# Reading mutations in a nanobody designed against GrdX

The target is the GrdX protein from Pyramidobacter.

Target sequence: MSCRFILLTNNPRYKDRADLPVQFVDGAGRDVIAAGRDLIHKGWVLQNHPLYGNFRPHQQPFRTLLLKKDEKSGFDEYGLNLIEEAGLVYANDPHPLTPAQTPPRMSADCSEIDFELMKETLLKNDLIR

Starting nanobody, numbered sequentially along the chain: EVQLVESGGRLVRTGGSLRLSCAASGYTFSRYPMGWFRQAPGKEREVVAAIDGRGRFTWYADSVKGRFTISRDNAKNTVYLQMNSLKPEDTAVYYCARAASPAPVPNFRSGYDYWGQGTQVTVSS

Computed backbone of the complex, before any changes:
Amino acid sequence: MSCRFILLTNNPRYKDRADLPVQFVDGAGRDVIAAGRDLIHKGWVLQNHPLYGNFRPHQQPFRTLLLKKDEKSGFDEYGLNLIEEAGLVYANDPHPLTPAQTPPRMSADCSEIDFELMKETLLKNDLIR
Amino acid sequence: EVQLVESGGRLVRTGGSLRLSCAASGYTFSRYPMGWFRQAPGKEREVVAAIDGRGRFTWYADSVKGRFTISRDNAKNTVYLQMNSLKPEDTAVYYCARAASPAPVPNFRSGYDYWGQGTQVTVSS
């Protein structure tokens, strides 16, 4: 019985977490969403809502997704619907924040908020204590 | 016609428990996220909890996390709010609301297009 995780993120807060299955996306939040969509098509199952925290793209430059794959995983049709709608939210935002556009102090704050919002999901999946 | 009818609000003592229900009709219930909101006298209405159409993901305001649980029964077209360890500051009119689209709700103060009439919860000291 095998179970694998990918923690897909553009949040630099995760760069020093070798204990987590990080796949870093060097880009904007929309790039994380797009990469997550591709993983769903490859059989990965979303473990958190792609718009968790209720931040609009212009309010938060970072996005983090946890995806899981095991022998029993079927196609995550519902997860695909959610991430496609998240993609539309990003596409329709006139001024999305990117990491490159975000001042260092704001970036640090947004990075930590994003990390804190993921704790419940990581705990539920036994990836942190 | 979309209708949302809350019930279960009443007077309870501090530390008590209460379950609110919201009966939905007039639309395909399971396709739409739902939220519970509350409004105390003199305050702005605030989101308390939200749940996606299939009940797979939930969200809670920090003030109620660990004490309140949102759930839904899609066979009964009903969303619930279980409230435990109630405090006087939980006193408010509680409303259920439907998200305007099947998509996630990116702005929890907006993006809800139908509302119930509300049910009063009063927590006495």
């Amino acid at each position: 019985m095998s179970c694998r995780f990918i923690l897909l993120t553009n949040n630099p807060r995760y760069k020093d977490r070798a204990d987590l299955p990080v796949q870093f996306v060097d880009g904007a939040g929309r790039d994380v969403i797009a990469a997550g969509r591709d993983l769903i098509h490859k059989g990965w199952v979303l473990q958190n809502h792609p718009l968790y925290g209720n931040f609009r793209p212009h309010q938060q430059p970072f996005r983090t997704l946890l995806l899981k794959k095991d022998e029993k995983s079927g196609f995550d049709e519902y997860g695909l619907n959610l991430i496609e709608e998240a993609g539309l939210v990003y596409a329709n935002d006139p001024h999305p924040l990117t990491p490159a556009q975000t001042p260092p102090r704001m970036s640090a704050d947004c990075s930590e908020i994003d990390f804190e919002l993921m704790k419940e999901t990581l705990l539920k999946n036994d990836l942190i204590r | 016609e979309v209708q949302l009818v809350e019930s279960g609000g009443r007077l309870v003592r501090t530390g008590g428990s209460l379950r609110l229900s919201c009966a939905a009709s007039g639309y395909t219930f399971s396709r739409y996220p739902m939220g519970w909101f509350r409004q105390a006298p003199g305050k702005e209405r605030e989101v308390v909890a939200a749940i996606d159409g299939r009940g797979r993901f939930t969200w809670y305001a920090d003030s109620v996390k660990g004490r309140f649980t949102i759930s839904r029964d899609n066979a009964k077209n009903t969303v619930y709010l279980q409230m435990n360890s109630l405090k006087p500051e939980d006193t408010a009119v509680y409303y259920c609301a439907r998200a305007a689209s099947p998509a996630p709700v990116p702005n929890f103060r907006s993006g809800y297009d139908y509302w119930g009439q509300g049910t009063q919860v009063t927590v006495s000291s």

Every structure and outcome below is a computational prediction, and none has been checked in the laboratory.

## Round 1: D52N and A103L

Q: What happens when the binder takes D52N in CDR2 and A103L in CDR3?

A: The variant underperforms badly in silico, so the starting design remains the parent. Binder D52 hydrogen-bonds to target Y78 and rests against it, while binder A103 touches target E85. The mutant cannot be placed reliably on the target. Either the lost charge or the added bulk could be responsible.

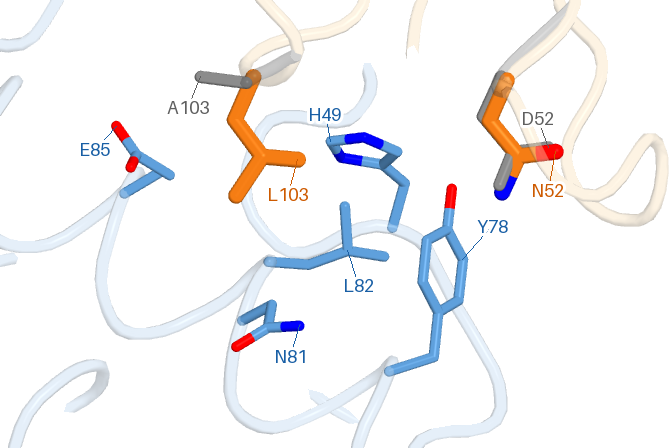
D52N and A103L laid onto the parent's pose, with old side chains gray, new ones orange, and target residues, including Y78 and E85, blue. Only one of the repeated predictions is pictured each time, with dashes for its possible hydrogen bonds; the text counts only contacts that most of the models share.

## Round 2: G53R and F57S

Q: How do G53R and F57S, both in the binder's CDR2, fare together?

A: The calculation strongly disfavors them and finds no dependable binding mode. In the parent, binder F57 nestles against target Q47, N48, H49 and L82, whereas binder G53 only grazes target Y78. Serine would fill little of the ring's space, and arginine might crowd the site, but the two effects cannot be separated here.

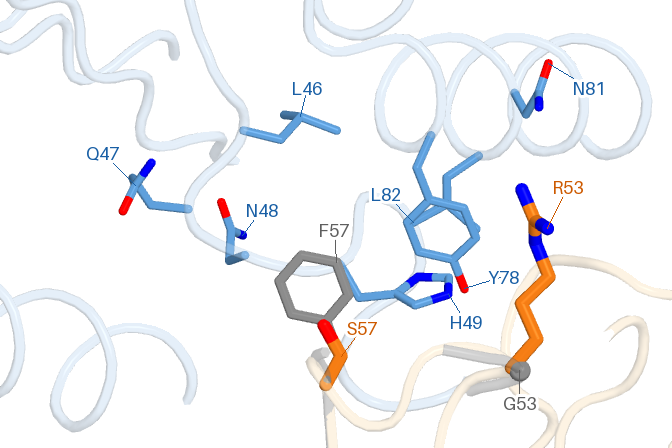
G53R and F57S laid onto the parent's pose, near target Q47, N48, H49, Y78 and L82.

## Round 3: R56V and P106D

Q: What about binder R56V in CDR2, paired with P106D in CDR3?

A: This pair falls far below the parent in silico, and its placement is uncertain. The binder's R56 forms a salt bridge with target D76, hydrogen-bonds to the backbone of target L46 and lies against target Y78. Valine can supply neither polar interaction. Binder P106 only skims the target loop around N54, though a new charge there may also contribute.

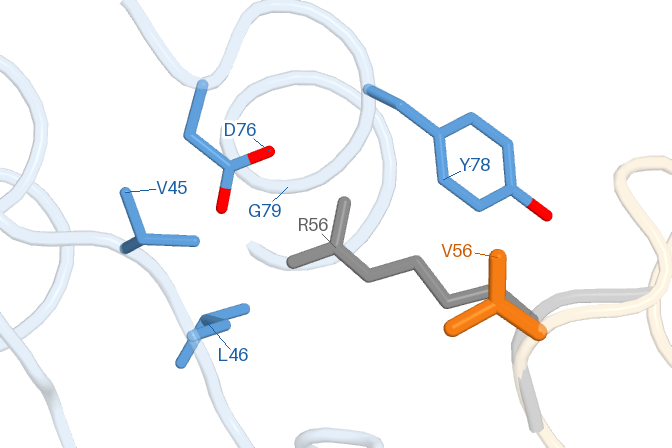
R56V superposed on the parent's pose, beside target L46, D76 and Y78.

## Round 4: R56W

Q: How does the binder respond to R56W alone?

A: It is heavily disfavored by the calculation, with no credible complex emerging. Tryptophan is large enough to lie against target Y78, but it has no positive charge to offer target D76. Size alone does not seem to replace arginine.

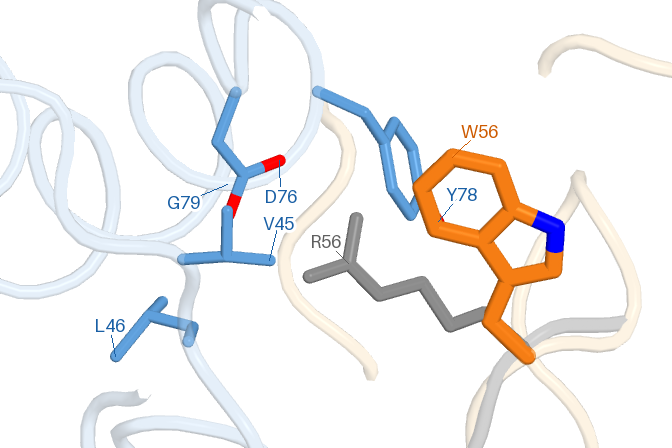
R56W laid onto the parent's pose, with target L46, D76 and Y78.

## Round 5: N107F and F108G

Q: What follows from N107F and F108G, which move a phenylalanine one place along the binder's CDR3?

A: The variant outperforms the parent by a wide margin in silico and becomes the new parent. Previously, binder F108 leaned on target N54, which binder N107 scarcely reached. Now F107 sits against target Y52 and makes a backbone hydrogen bond to target N54, while G108 has little contact.

The whole binder also shifts. Its D52 and W59 meet target H49, its R54 gains a backbone hydrogen bond to target Y78, and its P104 draws away from target L51 and E85. The aromatic pairing and glycine's flexibility may both help, so neither mutation gets sole credit.

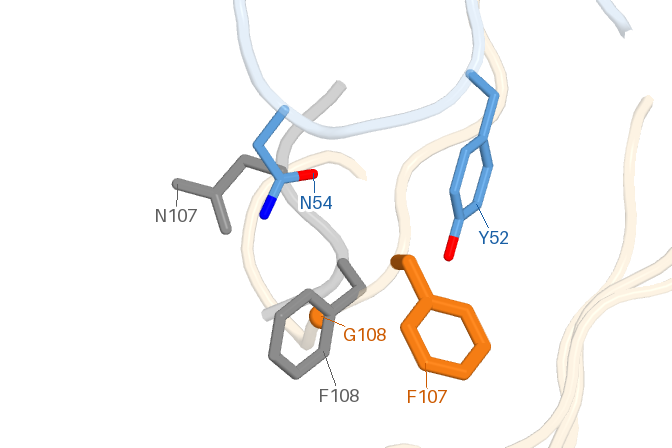
N107F and F108G near target Y52 and N54, with the old binder laid onto the new pose.

## Round 6: R54S

Q: What does R54S do in the binder's CDR2?

A: The calculation disfavors it sharply and can no longer settle on a pose. Binder R54 lies along target Y78 and makes a backbone hydrogen bond to it. Serine could in principle keep a backbone bond, so the likelier problem is a side chain too short to cover the tyrosine ring.

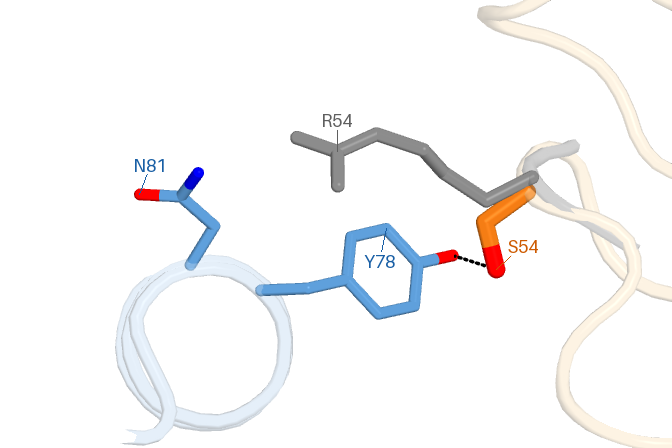
R54S beside target Y78 and N81.

## Round 7: R56M

Q: Where does R56M leave the binder?

A: Far behind the parent in silico, and without a trustworthy placement. Methionine is long and flexible like arginine, but it cannot reproduce the salt bridge to target D76 or the hydrogen bond to the target's L46 backbone. This suggests that arginine's charged tip matters.

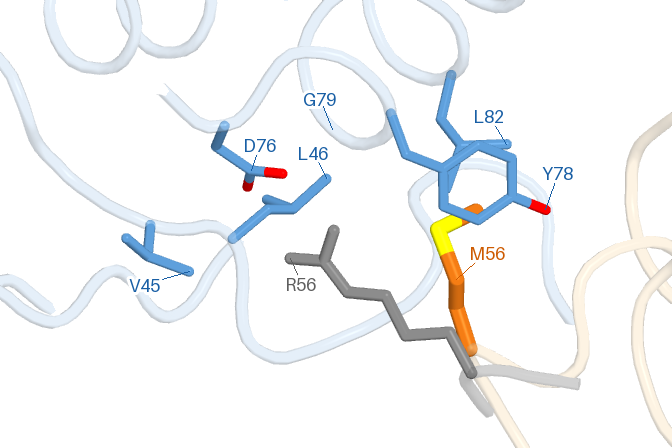
R56M overlaid on the parent's pose, near target L46, D76 and Y78.

## Round 8: P104Y

Q: How does P104Y, in the binder's CDR3, compare with the parent?

A: It is favored by the calculation and carried forward. The proline only brushed target L51, whereas tyrosine reaches target L51, R56 and V89, plausibly covering their nonpolar surfaces with its ring. Binder F107 also gains contact with target G53 and L117. In exchange, F107 loses its backbone hydrogen bond to target N54, and binder D52 and W59 leave target H49.

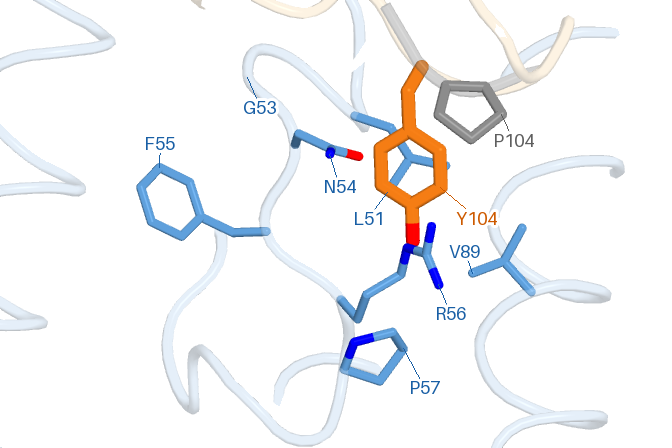
P104Y among target L51, R56 and V89.

## Round 9: T58H and P106S

Q: What is the effect of binder T58H in CDR2 with P106S in CDR3?

A: The result is about level in silico, and the parent stays. Binder T58 hardly touched the target, while H58 makes a backbone hydrogen bond to target Y52. Binder S106 keeps proline's contact with target N54 and adds a hydrogen bond to it. Such bonds may yield little because they replace bonds to water.

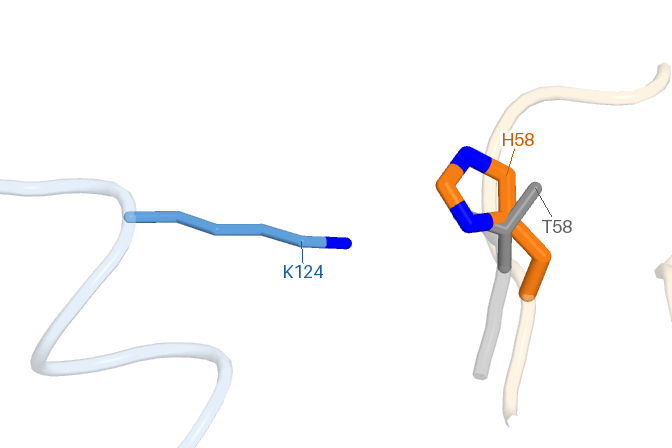
T58H next to target K124.

## Round 10: R54Q

Q: How does the binder fare with R54Q?

A: The calculation has no clear preference, so arginine is retained. Glutamine preserves both the packing and the backbone hydrogen bond with target Y78, and binder K65 picks up target E120. Set beside the serine result, this implies that length matters more than charge here.

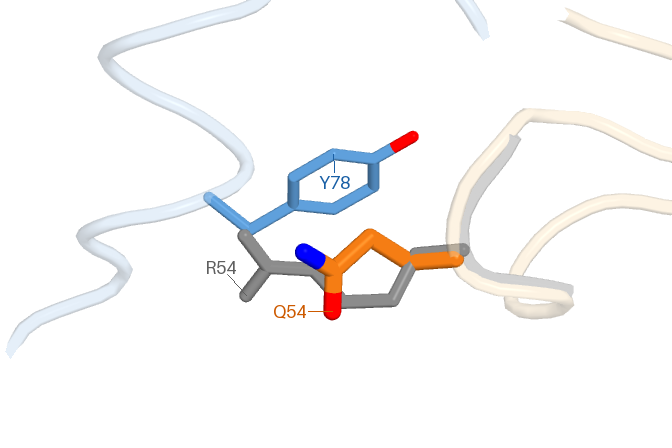
R54Q alongside target Y78.

## Round 11: F107V

Q: What comes of F107V in the binder's CDR3?

A: It roughly ties with the parent in silico and is not adopted. Phenylalanine contacts target Y52, G53 and L117, while valine only just reaches the last two. The contacts do not explain why this costs so little, and the tie cautions against crediting the ring alone for round 5.

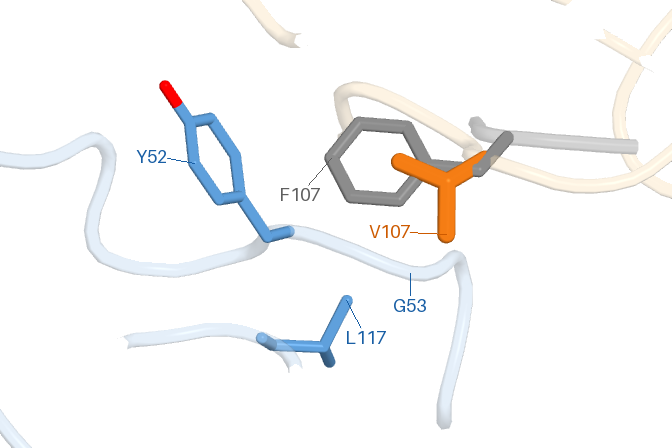
F107V with target Y52, G53 and L117.

## Round 12: Y104L

Q: What happens with Y104L, an aromatic-to-aliphatic mutation in the same binder loop?

A: It underperforms in silico, so tyrosine stays. Leucine still touches target L51 and R56 and adds target N54, but it loses target V89. Tyrosine's longer reach, from the target's loop to the helix bearing V89, is a plausible advantage.

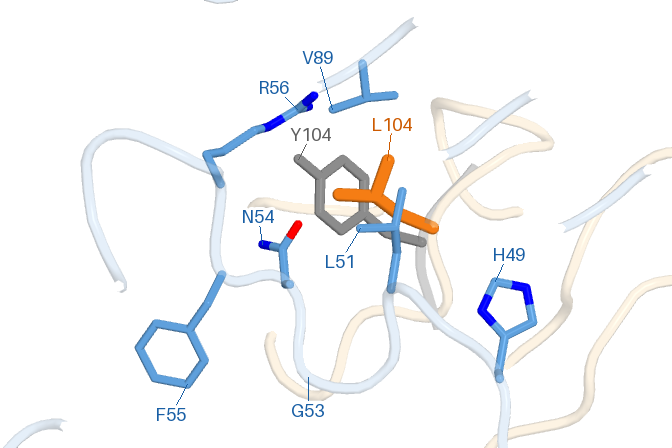
Y104L near target L51, N54, R56 and V89.

## Round 13: F57I

Q: How does F57I play out in the binder's CDR2?

A: It is strongly disfavored by the calculation, which leaves the binding mode unresolved. Isoleucine is hydrophobic too, but shorter and branched. The surface formed by target Q47, N48, H49 and L82 appears to suit the flat ring of binder F57 much better.

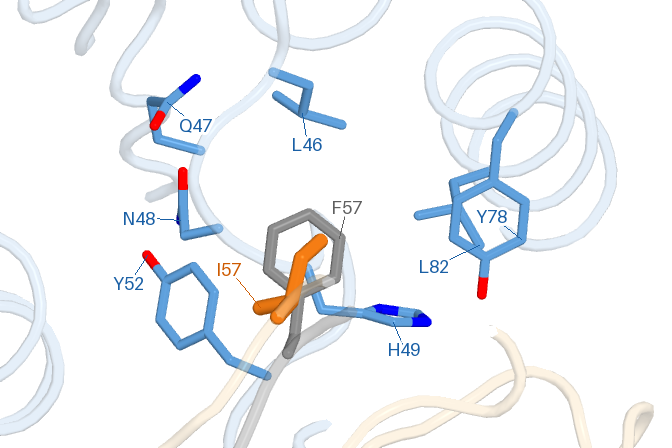
F57I amid target Q47, N48, H49 and L82.

## Round 14: R56G

Q: What does the binder gain or lose from R56G?

A: It underperforms severely in silico and cannot be positioned with confidence. Glycine removes the side chain that engaged target L46, D76 and Y78, and it may loosen CDR2 as well. Like valine, tryptophan and methionine, it lacks arginine's charge.

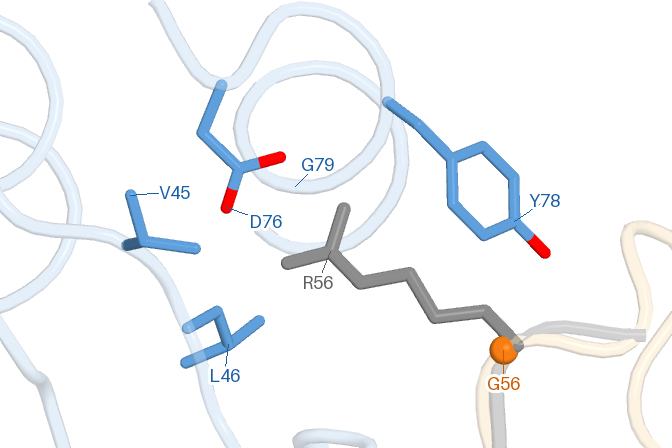
R56G placed on the parent's pose, by target L46, D76 and Y78.

## Round 15: Y104K and F107I

Q: How do Y104K and F107I combine in the binder's CDR3?

A: The calculation disfavors the pair by a large margin. Binder K104 keeps tyrosine's contacts with target L51 and V89 but brings a positive charge close to target R56. Binder I107 keeps target G53 and gains a backbone hydrogen bond to target N54, while losing target Y52 and L117. Since valine was tolerated at 107, charge repulsion is the likelier cause, although neither mutation is tested alone.

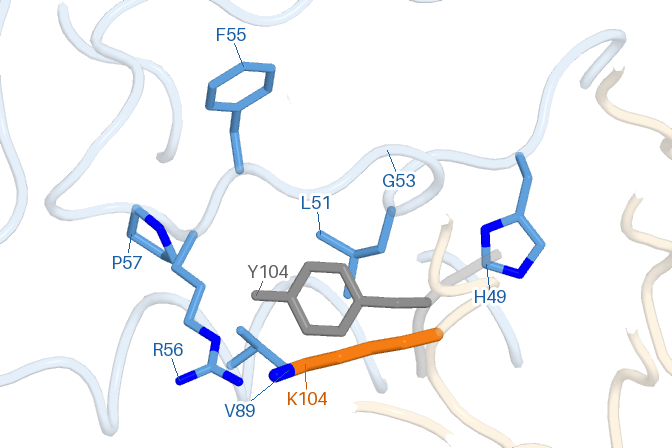
Y104K beside target L51, R56 and V89.

## Round 16: T58W

Q: What results from T58W in the binder's CDR2?

A: Little changes in silico, and the parent is kept. Threonine sat at the fringe of target Y52, E120 and K124. Tryptophan leans on K124 and makes a backbone hydrogen bond to Y52. As in the histidine variant, extra contact here brings no evident predicted benefit.

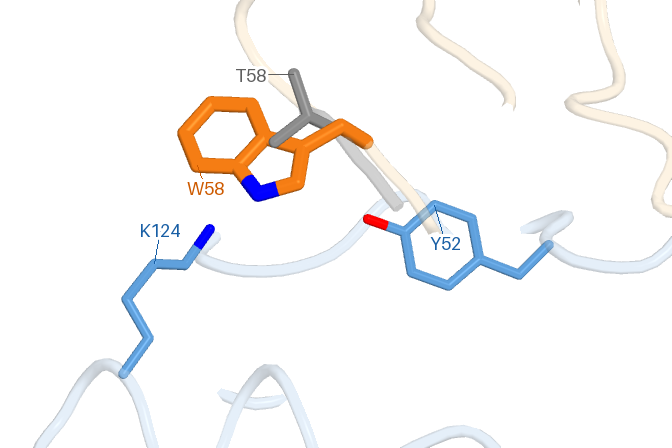
T58W with target Y52 and K124.

## Round 17: F57R

Q: Where does binder F57R stand against the parent?

A: It underperforms by a long way in silico, with no convincing pose. Arginine would put a flexible, charged group where phenylalanine fits against target Q47, N48, H49 and L82. Burying that charge is probably costly, and, as with serine and isoleucine, the ring is gone.

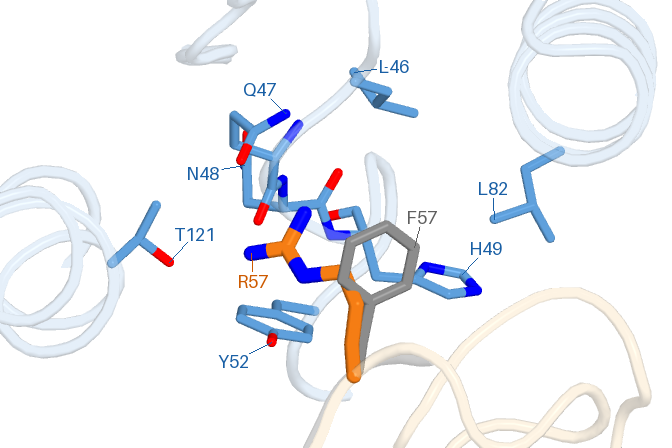
F57R laid onto the parent's pose, among target Q47, N48, H49 and L82.

## Round 18: V105L

Q: What does V105L, one carbon larger, do in the binder's CDR3?

A: It outperforms the parent in silico and is adopted. Like valine, leucine rests on target H49 and forms backbone-to-backbone hydrogen bonds with target L51 and G53, though it gives up target Y52.

The gains lie in the binder's framework, where Y60 makes a backbone hydrogen bond to target E120 and K65 settles against the same residue. Meanwhile, binder R54 loses its hydrogen bond to target Y78, and binder Y104 leaves target R56. A small reseating may be responsible, since leucine's own contacts do not explain the improvement.

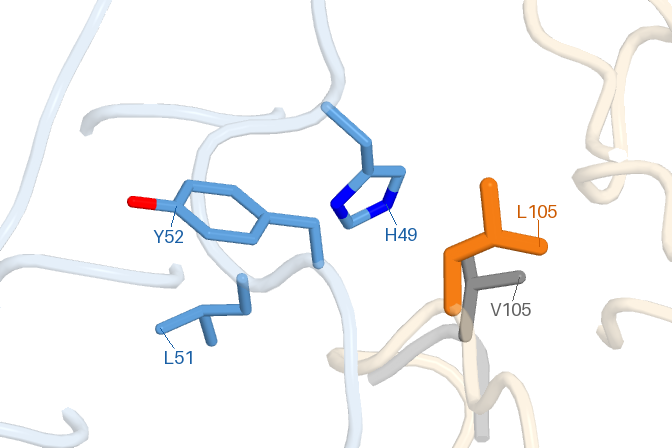
V105L near target H49, L51 and Y52.

## The best design of the series

The round 18 variant ranks highest, and the calculation favors it far above the start. It carries P104Y, V105L, N107F and F108G, all in CDR3.

Final sequence: EVQLVESGGRLVRTGGSLRLSCAASGYTFSRYPMGWFRQAPGKEREVVAAIDGRGRFTWYADSVKGRFTISRDNAKNTVYLQMNSLKPEDTAVYYCARAASPAYLPFGRSGYDYWGQGTQVTVSS

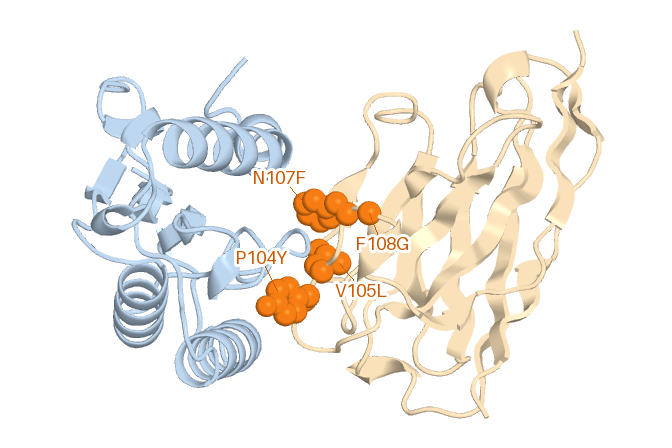
The whole final complex, with the target pale blue, the binder pale orange, and side chains that differ from the start as orange spheres.

## What GrdX wants from a binder

The predictions favor a CDR2 anchored by binder R56 and F57: an arginine to link target D76, the L46 backbone and Y78, and an aromatic ring to lie against target residues 46 to 49 and L82. Every variant replacing either is strongly disfavored. Beside target Y78, binder position 54 appears to need a long side chain, either arginine or glutamine. Binder D52 hydrogen-bonds to the same tyrosine and is prudent to keep, although it is changed only as part of a pair.

In CDR3, the calculation prefers tyrosine at binder position 104, spanning target L51 and V89, and leucine at 105, with its backbone paired to target L51 and G53. It also favors binder F107 and G108 together, with valine tolerated at 107. Added contacts at binder positions 58 and 106 bring no clear predicted gain.

Beyond disturbing the two anchors, the predictions argue against a short side chain at binder position 54, a shorter aliphatic one at 104 and, probably, a positive charge at 104 facing target R56.